# Designing a minibinder for a Fibrobacter tetratricopeptide repeat protein

Target, a tetratricopeptide repeat protein from Fibrobacter: MRITRNIVFALLLAISFASANEDLHIADSCYAARAVRAKGDKADAKNAKIMKESYKKAMEDSTVLEAATEGYVKTLYFCFRFVQFDEKKRQLHLDTLMDASRSAYEKFPQNKEIAHVYASTLSMWGSERNVLSSLKEGIAGKVRDVATAAEDWQILGRAHFVLPYVPFLLSWPDEKLADKYLNMALEQNRKDIYNYYFLADLRYDQGRYDDAMEFIVQGLDAGVRPGYILEDKRARWHLKELWKKIDYKHRDKLSPKHQEDGENIRKSIEALKAGNKKKK

Starting minibinder: MDFDELEEFLKRKRREKEKLSPDEIRKIQRFLFRIFRNLIKIEEKEDGFDDLIPDSPDDEKARKKRKAKKMLEALQEFLELVREFIAVLRMR

The two are predicted to dock like this:
Amino acid sequence: MRITRNIVFALLLAISFASANEDLHIADSCYAARAVRAKGDKADAKNAKIMKESYKKAMEDSTVLEAATEGYVKTLYFCFRFVQFDEKKRQLHLDTLMDASRSAYEKFPQNKEIAHVYASTLSMWGSERNVLSSLKEGIAGKVRDVATAAEDWQILGRAHFVLPYVPFLLSWPDEKLADKYLNMALEQNRKDIYNYYFLADLRYDQGRYDDAMEFIVQGLDAGVRPGYILEDKRARWHLKELWKKIDYKHRDKLSPKHQEDGENIRKSIEALKAGNKKKK
Amino acid sequence: MDFDELEEFLKRKRREKEKLSPDEIRKIQRFLFRIFRNLIKIEEKEDGFDDLIPDSPDDEKARKKRKAKKMLEALQEFLELVREFIAVLRMR
């Protein structure tokens, strides 16, 4: 009798696990297809809803809780950045993402994907507050500490570049460390187009326009990854906007090579516009 | 010294009717001038937190409005701290 009850209990546990793993599998498949039916740079809201619901359902199973939680916060982050919503509700959406990513990080501080979302969310949440409120709450320091612990050189390097040095309030941002960490991020992942944009942006701020153009060209040549279609397209847009700024203000300071590279970028943009008109 | 520590320090001085020493006055003045200078630098370099994760291209006008609103809010908080400092200075 005891052995029979254990076999039945084990079968019930196996059935439960299969159900929860199926929800996670469905959610992961929807996440992988998150760019399907996107319009412009915005994802389909119905697909986004399915992803959120499926990950939340999978989180009911403790045996896949970490993977389901990671998927859930990544989905909320993606939705905040790439799904159109009523701008009057911006703060509500950001607060939801903050609560979920903080809770996820507290549960799984060794999960680098969760840490990346949490640090990124901290920075966005801080930007919706005034700079003094963000400093009072220690948000910049939390971004640094989370990125450091996760070895997230992309966020850490970007933070050293964009966060203001404020004596006695925020003393750790350092342009030399920004340069170091952003190059480390590029070495880690030459397919992430944001790494090229972040370095190009740094070179532009330094007045090193030829060096900025080199990163712009490399980033535009890296191509759009099938698993990061909307993310990489947005990074490419930022590279093109930076090129437009260089071309408008500093073209005469570029080498002949980089002036030609700029002309190729212009032709590529014009070709896309011509193609869009032809489809109409 | 941080912003919250100074605010509480000034409120305590006012509550307990304690005057600031000349050394405390100089330190607070230097701190306030540095905050003001850094708020101006942030405006010139754009809001730091907004640029860490680059936004959608379609939201640029809304971003500019949000940044301006947040700068005004920061200035309001700074002016409140300056008011507290002046109130303590004027105590007899």

Every structure and binding outcome here is a computational prediction, not a measurement.

## Step 1: aspartate 58 to glutamate

Does this binder mutation cost us any binding?

Result: No, predicted binding holds. The binder's loop residue Asp58 lies near the like-charged target Asp41. Glutamate keeps that charge, though its placement is uncertain. The starting design stays.

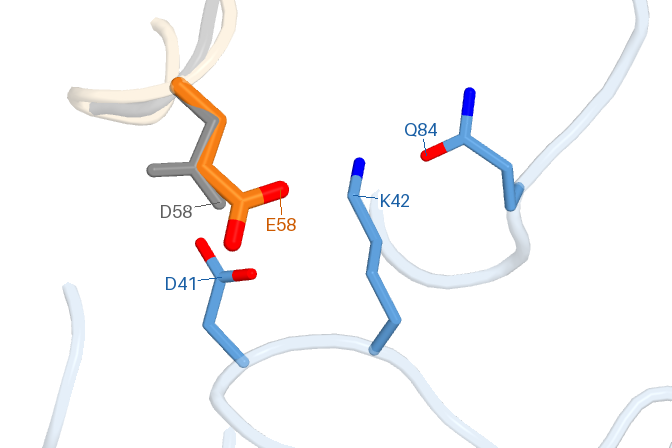
Aspartate 58 to glutamate near target Asp41, Lys42 and Gln84, with the old side chain gray, the new orange and target residues blue. These views use one predicted model apiece and draw its polar contacts as dashes; a bond that most other predictions lack is treated as absent in the text.

## Step 2: leucine 39 to alanine, leucine 52 to glutamine, phenylalanine 78 to tyrosine

Are these mutations likely to hurt the interaction?

Result: Yes, they are predicted to, and are dropped. The binder's helical Leu39 and Phe78 only graze the target, while its loop residue Leu52 nestles against target Ser123, Ile155, Arg158, Ala159 and Val162. Polar glutamine may suit that largely greasy pocket poorly, but the variant has no reliable pose.

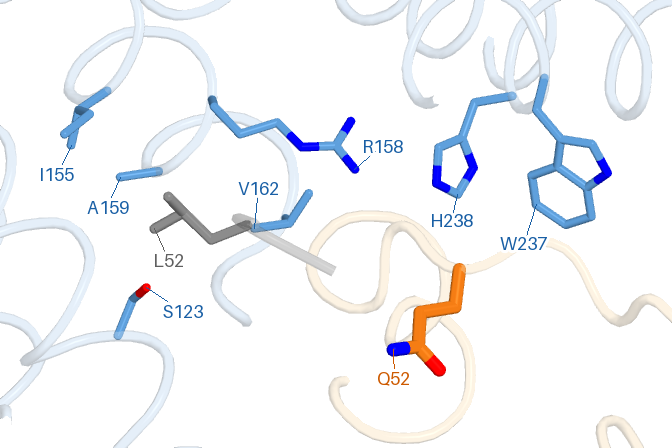
Leucine 52 to glutamine, overlaid on the earlier pose near target Ile155, Arg158 and Val162.

## Step 3: leucine 39 to phenylalanine, phenylalanine 49 to arginine, leucine 52 to glutamate

What happens to complex formation?

Result: It is predicted to be disfavored, so nothing is kept. Binder Phe49, in the loop, has no steady contact to lose. Burying a charge in place of Leu52 could be costly, though the pose is uncertain and no mutation is isolated.

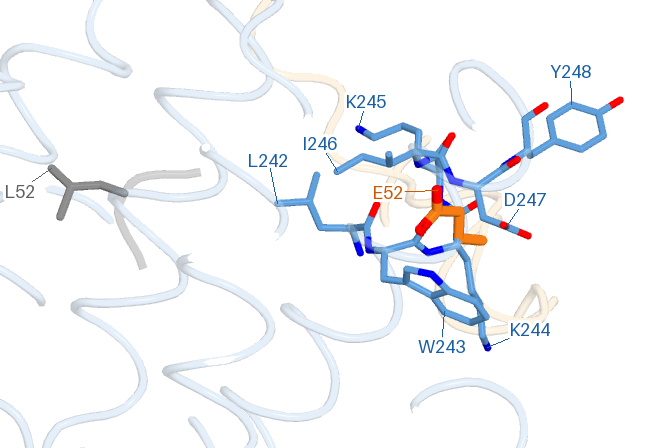
Leucine 52 to glutamate, overlaid on the earlier pose, with target Leu242 through Tyr248.

## Step 4: phenylalanine 3 to tryptophan, asparagine 38 to threonine, lysine 70 to asparagine

Do these mutations cost any binding?

Result: No, predicted binding improves, making this the best design so far. In the binder's first helix, Trp3 covers target Leu132 and Lys136, as phenylalanine did. In the second, Thr38 turns a glancing contact with target Val166 into packing. In the third, Asn70 retains lysine's hydrogen bond to the target Glu128 backbone. Added nonpolar contact may help, but the credit cannot be divided.

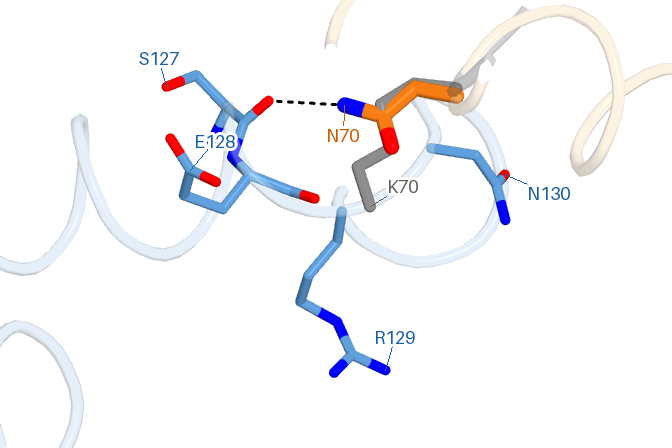
Lysine 70 to asparagine beside target Ser127 through Asn130.

## Step 5: phenylalanine 31 to leucine, leucine 39 to phenylalanine, glutamate 73 to histidine

Is the interaction likely to suffer?

Result: Yes, it is predicted to weaken, and the set is discarded. Beforehand, the binder's helical Phe31, Leu39 and Glu73 rest on target Phe168, Leu132 and Asn130, respectively. With no trustworthy new pose, the cause stays open.

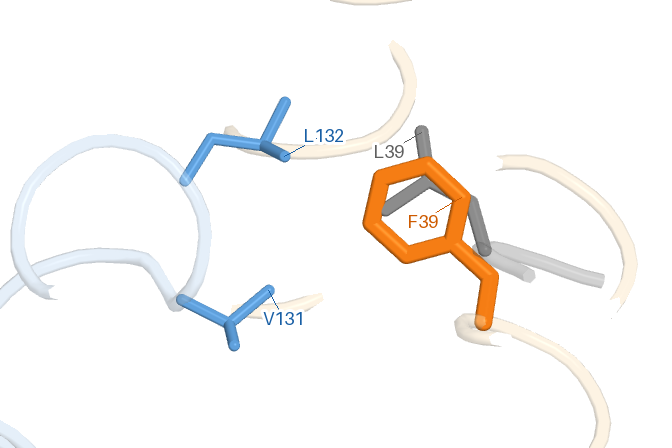
Leucine 39 to phenylalanine near target Val131 and Leu132.

## Step 6: leucine 52 to valine, aspartate 55 to valine, proline 57 to alanine

How does complex formation respond?

Result: It is predicted to be less favorable, so these loop mutations are dropped. Valine may underfill binder Leu52's pocket and cannot reproduce Asp55's salt bridge to target Arg90, while alanine offers target Trp237 less surface than proline. The new pose is too uncertain to confirm this.

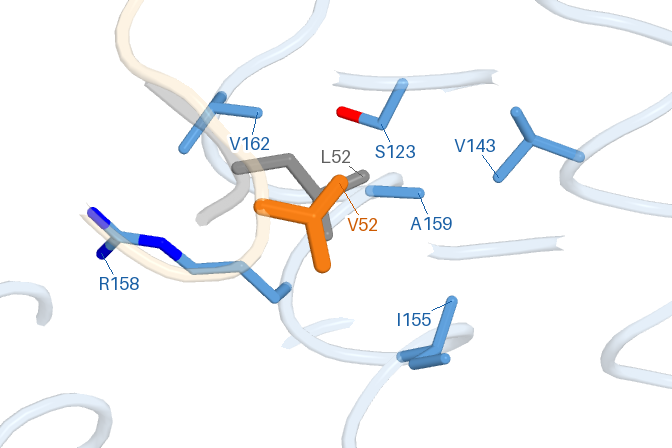
Leucine 52 to valine near target Ile155, Arg158 and Ala159.

## Step 7: aspartate 51 to glutamate

Is there a cost in binding?

Result: No, predicted binding holds, and aspartate stays. Binder Glu51 preserves the loop's backbone hydrogen bond to target Arg158 and reaches target Val162, but salt bridges lost elsewhere may offset this.

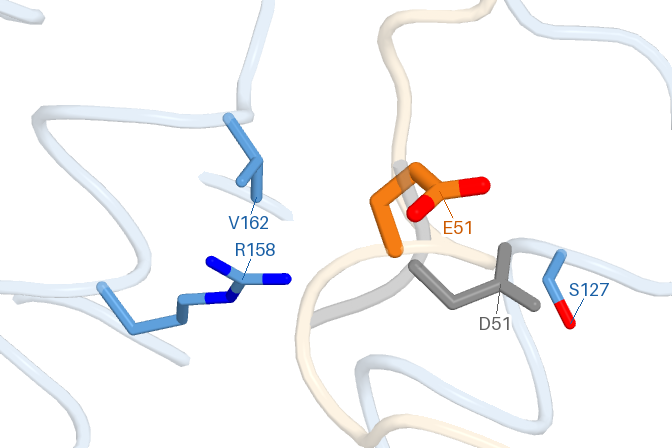
Aspartate 51 to glutamate near target Ser127, Arg158 and Val162.

## Step 8: aspartate 58 to threonine

Is this likely to hurt the interaction?

Result: No, the predicted interaction is about the same, and threonine is not adopted. It removes a like charge near target Asp41 but only brushes that residue and Lys42, suggesting the repulsion matters little.

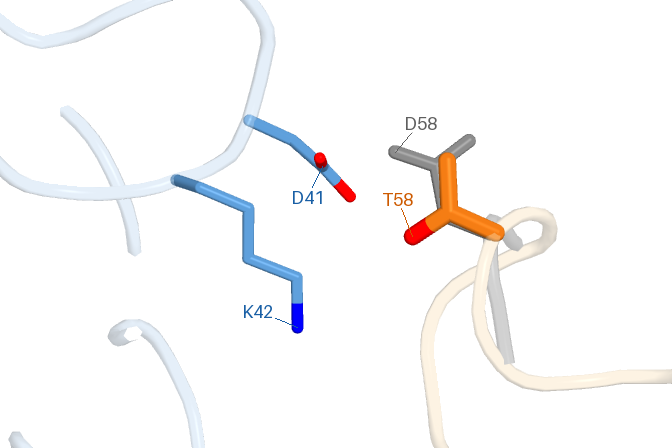
Aspartate 58 to threonine beside target Asp41 and Lys42.

## Step 9: arginine 34 to histidine

What is the effect on complex formation?

Result: Little change is predicted, so arginine remains. Both side chains lean from the binder's second helix onto target Pro167 and Phe168, so packing probably matters more than charge.

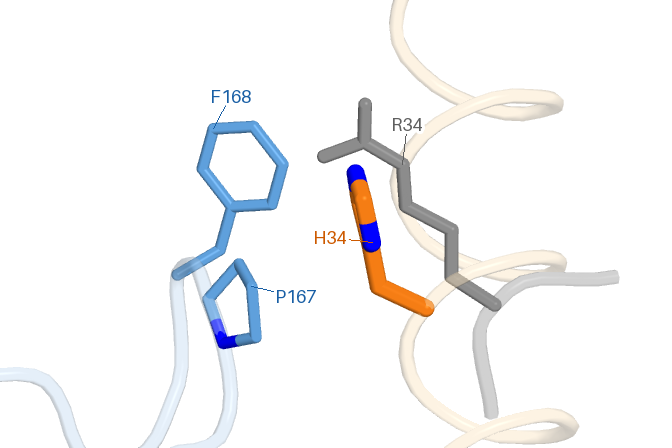
Arginine 34 to histidine against target Pro167 and Phe168.

## Step 10: aspartate 47 to lysine

Does reversing this charge cost any binding?

Result: No, predicted binding strengthens, and this becomes the best design so far. Binder Asp47 hardly reaches target Lys245. Lysine instead lays its carbon chain on target Phe161 and Val162 and forms a salt bridge with Asp201, plausibly anchoring the loop. Binder Phe49 also settles onto target Ser123 and Gly126.

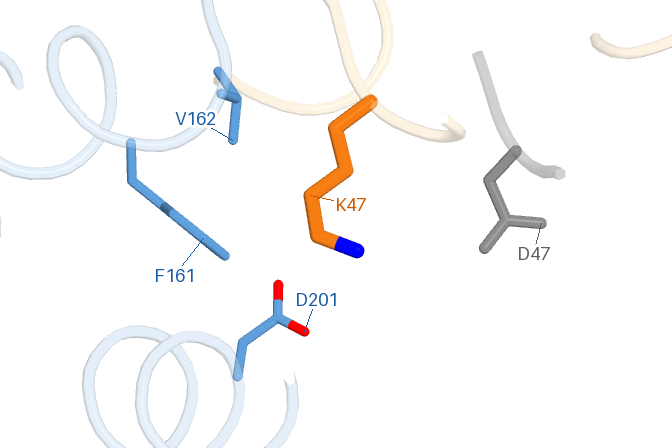
Aspartate 47 to lysine near target Phe161, Val162 and Asp201, with the old binder overlaid on the new pose.

## Step 11: glutamate 77 to methionine

Is this likely to harm the interaction?

Result: No, it is predicted to help, and is carried forward. From the binder's third helix, Glu77 hydrogen-bonds to target Asn130 and Ser133 and pairs with Lys136. Methionine trades these for packing on target Leu132, while binder Asp4 and Glu7 take over Lys136. Covering the leucine seems the better use of this position.

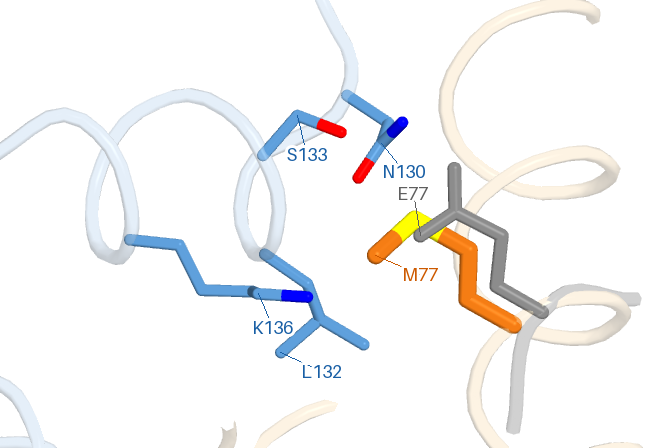
Glutamate 77 to methionine among target Asn130, Leu132, Ser133 and Lys136.

## Step 12: isoleucine 35 to aspartate, aspartate 51 to valine, aspartate 55 to glutamine

How does complex formation fare?

Result: It is predicted to be strongly disfavored, and the set is dropped. Replacing the binder's helical Ile35 may put a charge beside nonpolar target Val166 and Pro167. Binder Asp51 bonds to target Arg158 through its backbone, and Asp55 pairs with target Arg234. No dependable pose shows which change matters.

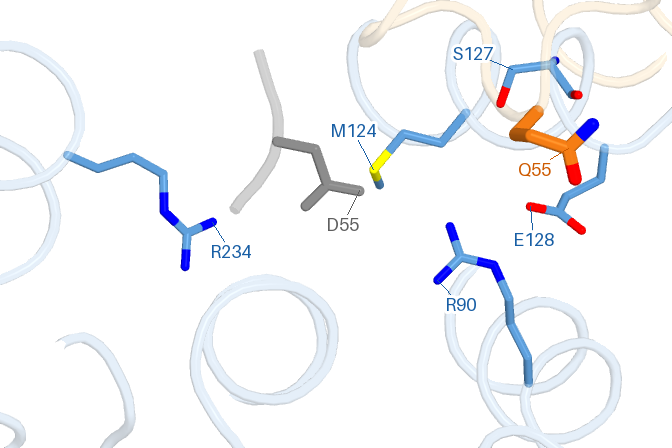
Aspartate 55 to glutamine, overlaid on the earlier pose near target Arg90, Glu128 and Arg234.

## Step 13: phenylalanine 31 to aspartate, serine 56 to valine, asparagine 70 to glutamine

Do we lose any binding?

Result: No, a large gain is predicted, giving the best design so far. Binder Val56 swaps serine's hydrogen bond to target Asp41 for packing on Arg234 and Trp237, which suits a nonpolar side chain. Binder Gln70 bonds to the target backbone at Ser127 and Glu128 rather than Ser127 and Arg129. Binder Asp31 keeps target Phe168 and adds Pro167, unexpectedly for a charged residue. No single mutation can claim the gain.

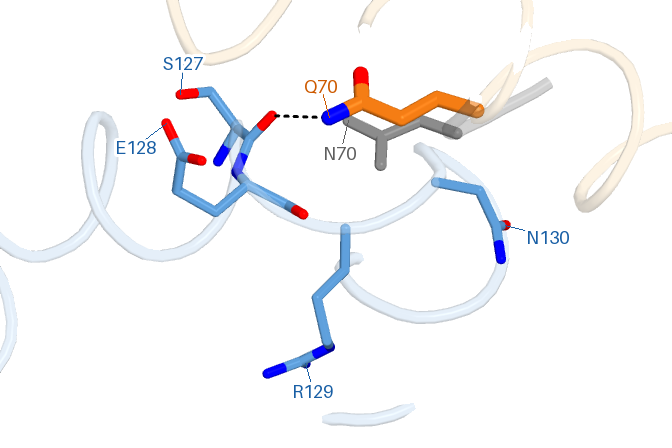
Asparagine 70 to glutamine beside target Ser127 through Asn130.

## Step 14: leucine 52 to tyrosine

Is the interaction likely to suffer?

Result: Yes, it is predicted to weaken, so leucine stays. Tyrosine reaches target Val143, Val162 and Leu163 but leaves Ile155, as does binder Ile53, and binder Phe49 loses its backbone bond to target Ser123. The ring may be too bulky for the loop to seat well.

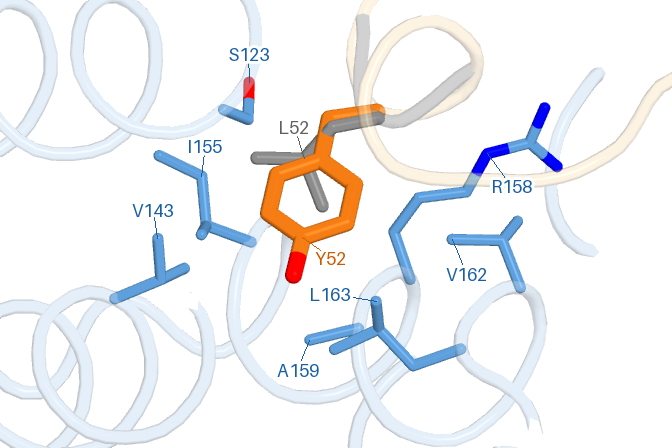
Leucine 52 to tyrosine among target Val143, Ile155, Val162 and Leu163.

## Step 15: lysine 19 to glycine, glycine 48 to proline, aspartate 51 to isoleucine

What follows for complex formation?

Result: It is predicted to be disfavored, and none is kept. Binder position 19 makes no steady contact either way. Binder Ile51 packs on target Ser123 and Leu163 but gives up the backbone bond to Arg158, and binder Lys47 leaves target Phe161. Rigid Pro48, which loses glycine's light contact, may also distort the loop.

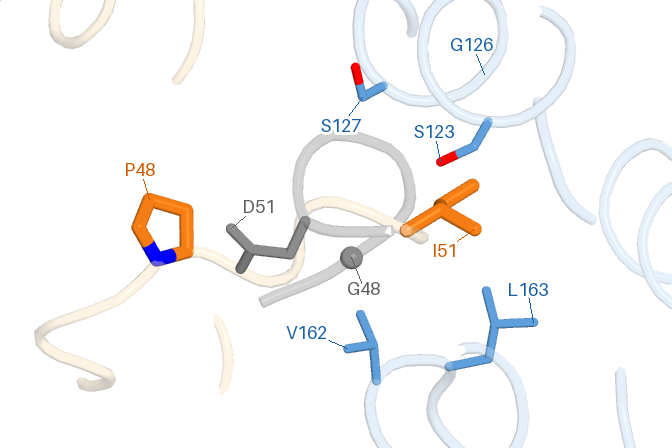
Aspartate 51 to isoleucine and glycine 48 to proline near target Ser123, Val162 and Leu163, with the old binder overlaid on the new pose.

## Step 16: aspartate 50 to glutamate, proline 54 to valine, aspartate 55 to isoleucine

Do these mutations cost any binding?

Result: No, predicted binding holds, and they are not adopted. Binder Glu50 loosens contact with target Ser127, and Val54 loses proline's hold on target Tyr194 and Phe198. Binder Ile55 exchanges salt bridges to target Arg81 and Arg234 for packing on Phe80 and Met124. That may compensate, so charge at 55 appears dispensable.

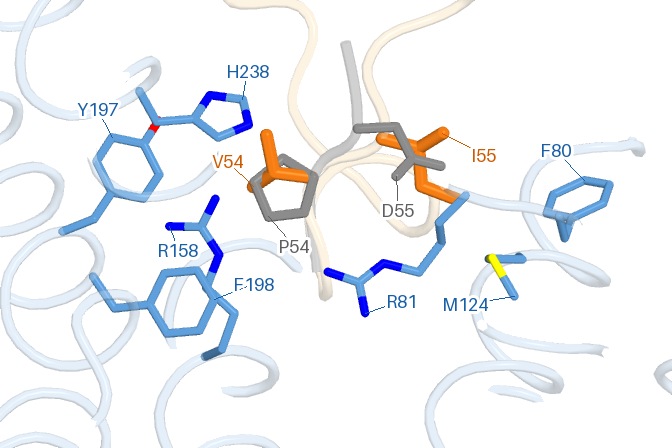
Proline 54 to valine and aspartate 55 to isoleucine near target Phe80, Met124, Tyr197 and His238.

## Step 17: tryptophan 3 to methionine, isoleucine 35 to valine, alanine 74 to serine

Are these likely to hurt the interaction?

Result: Yes, a large loss is predicted, and they are discarded. Binder Met3 loses tryptophan's contact with target Lys136 and its backbone bond to Phe168. Binder Val35 retains target Phe168 but not Val166 or Pro167. Ser74, in the binder's third helix, adds a hydrogen bond to target Asn130, apparently too little to offset the thinner packing.

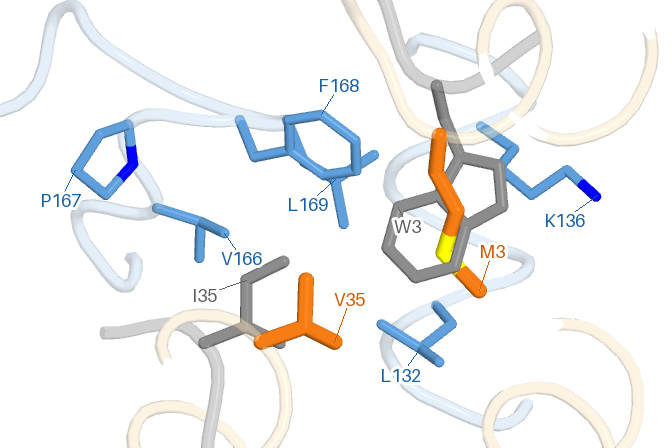
Tryptophan 3 to methionine and isoleucine 35 to valine near target Leu132, Lys136 and Val166 through Leu169.

## What the target wants

The best design overall combines steps 4, 10, 11 and 13, and is predicted to bind far better than the start, with a confidently modelled interface.

Final minibinder: MDWDELEEFLKRKRREKEKLSPDEIRKIQRDLFRIFRTLIKIEEKEKGFDDLIPDVPDDEKARKKRKAKQMLEALQMFLELVREFIAVLRMR

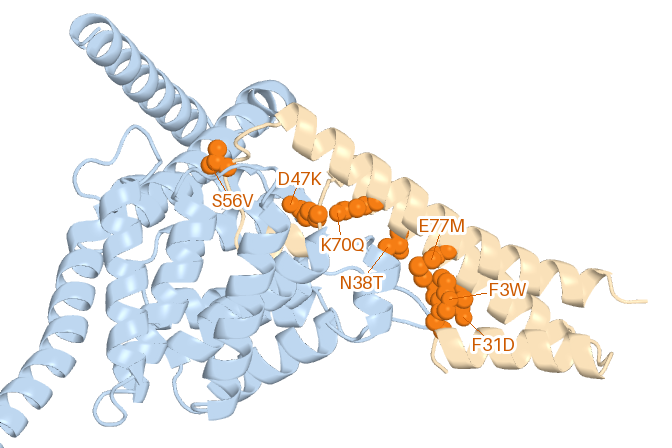
The final complex, with the target pale blue, the binder pale orange and side chains that differ from the start as orange spheres.

In the binder's loop, the predictions favor Leu52 in the pocket by target Ile155 and Ala159, and lysine at 47 to pair with target Asp201. Binder Phe49 lies along the target's Ser123 to Ala140 stretch, with Pro54 and Val56 against the aromatic residues near target Trp237.

On the binder's helices, they favor nonpolar cover for target Leu132 and Val166 through Leu169, supplied by Trp3, Ile35, Leu39 and Met77, with polar Gln70 bonding to the target backbone. Of these, only Met77 is tested alone.

Binder positions 34 and 58 look tolerant. The predictions argue against tyrosine at 52 and, on evidence from combined mutations only, against polar or smaller residues at 52 or 35, replacing Leu39, shrinking Trp3, and branched nonpolar side chains at 51.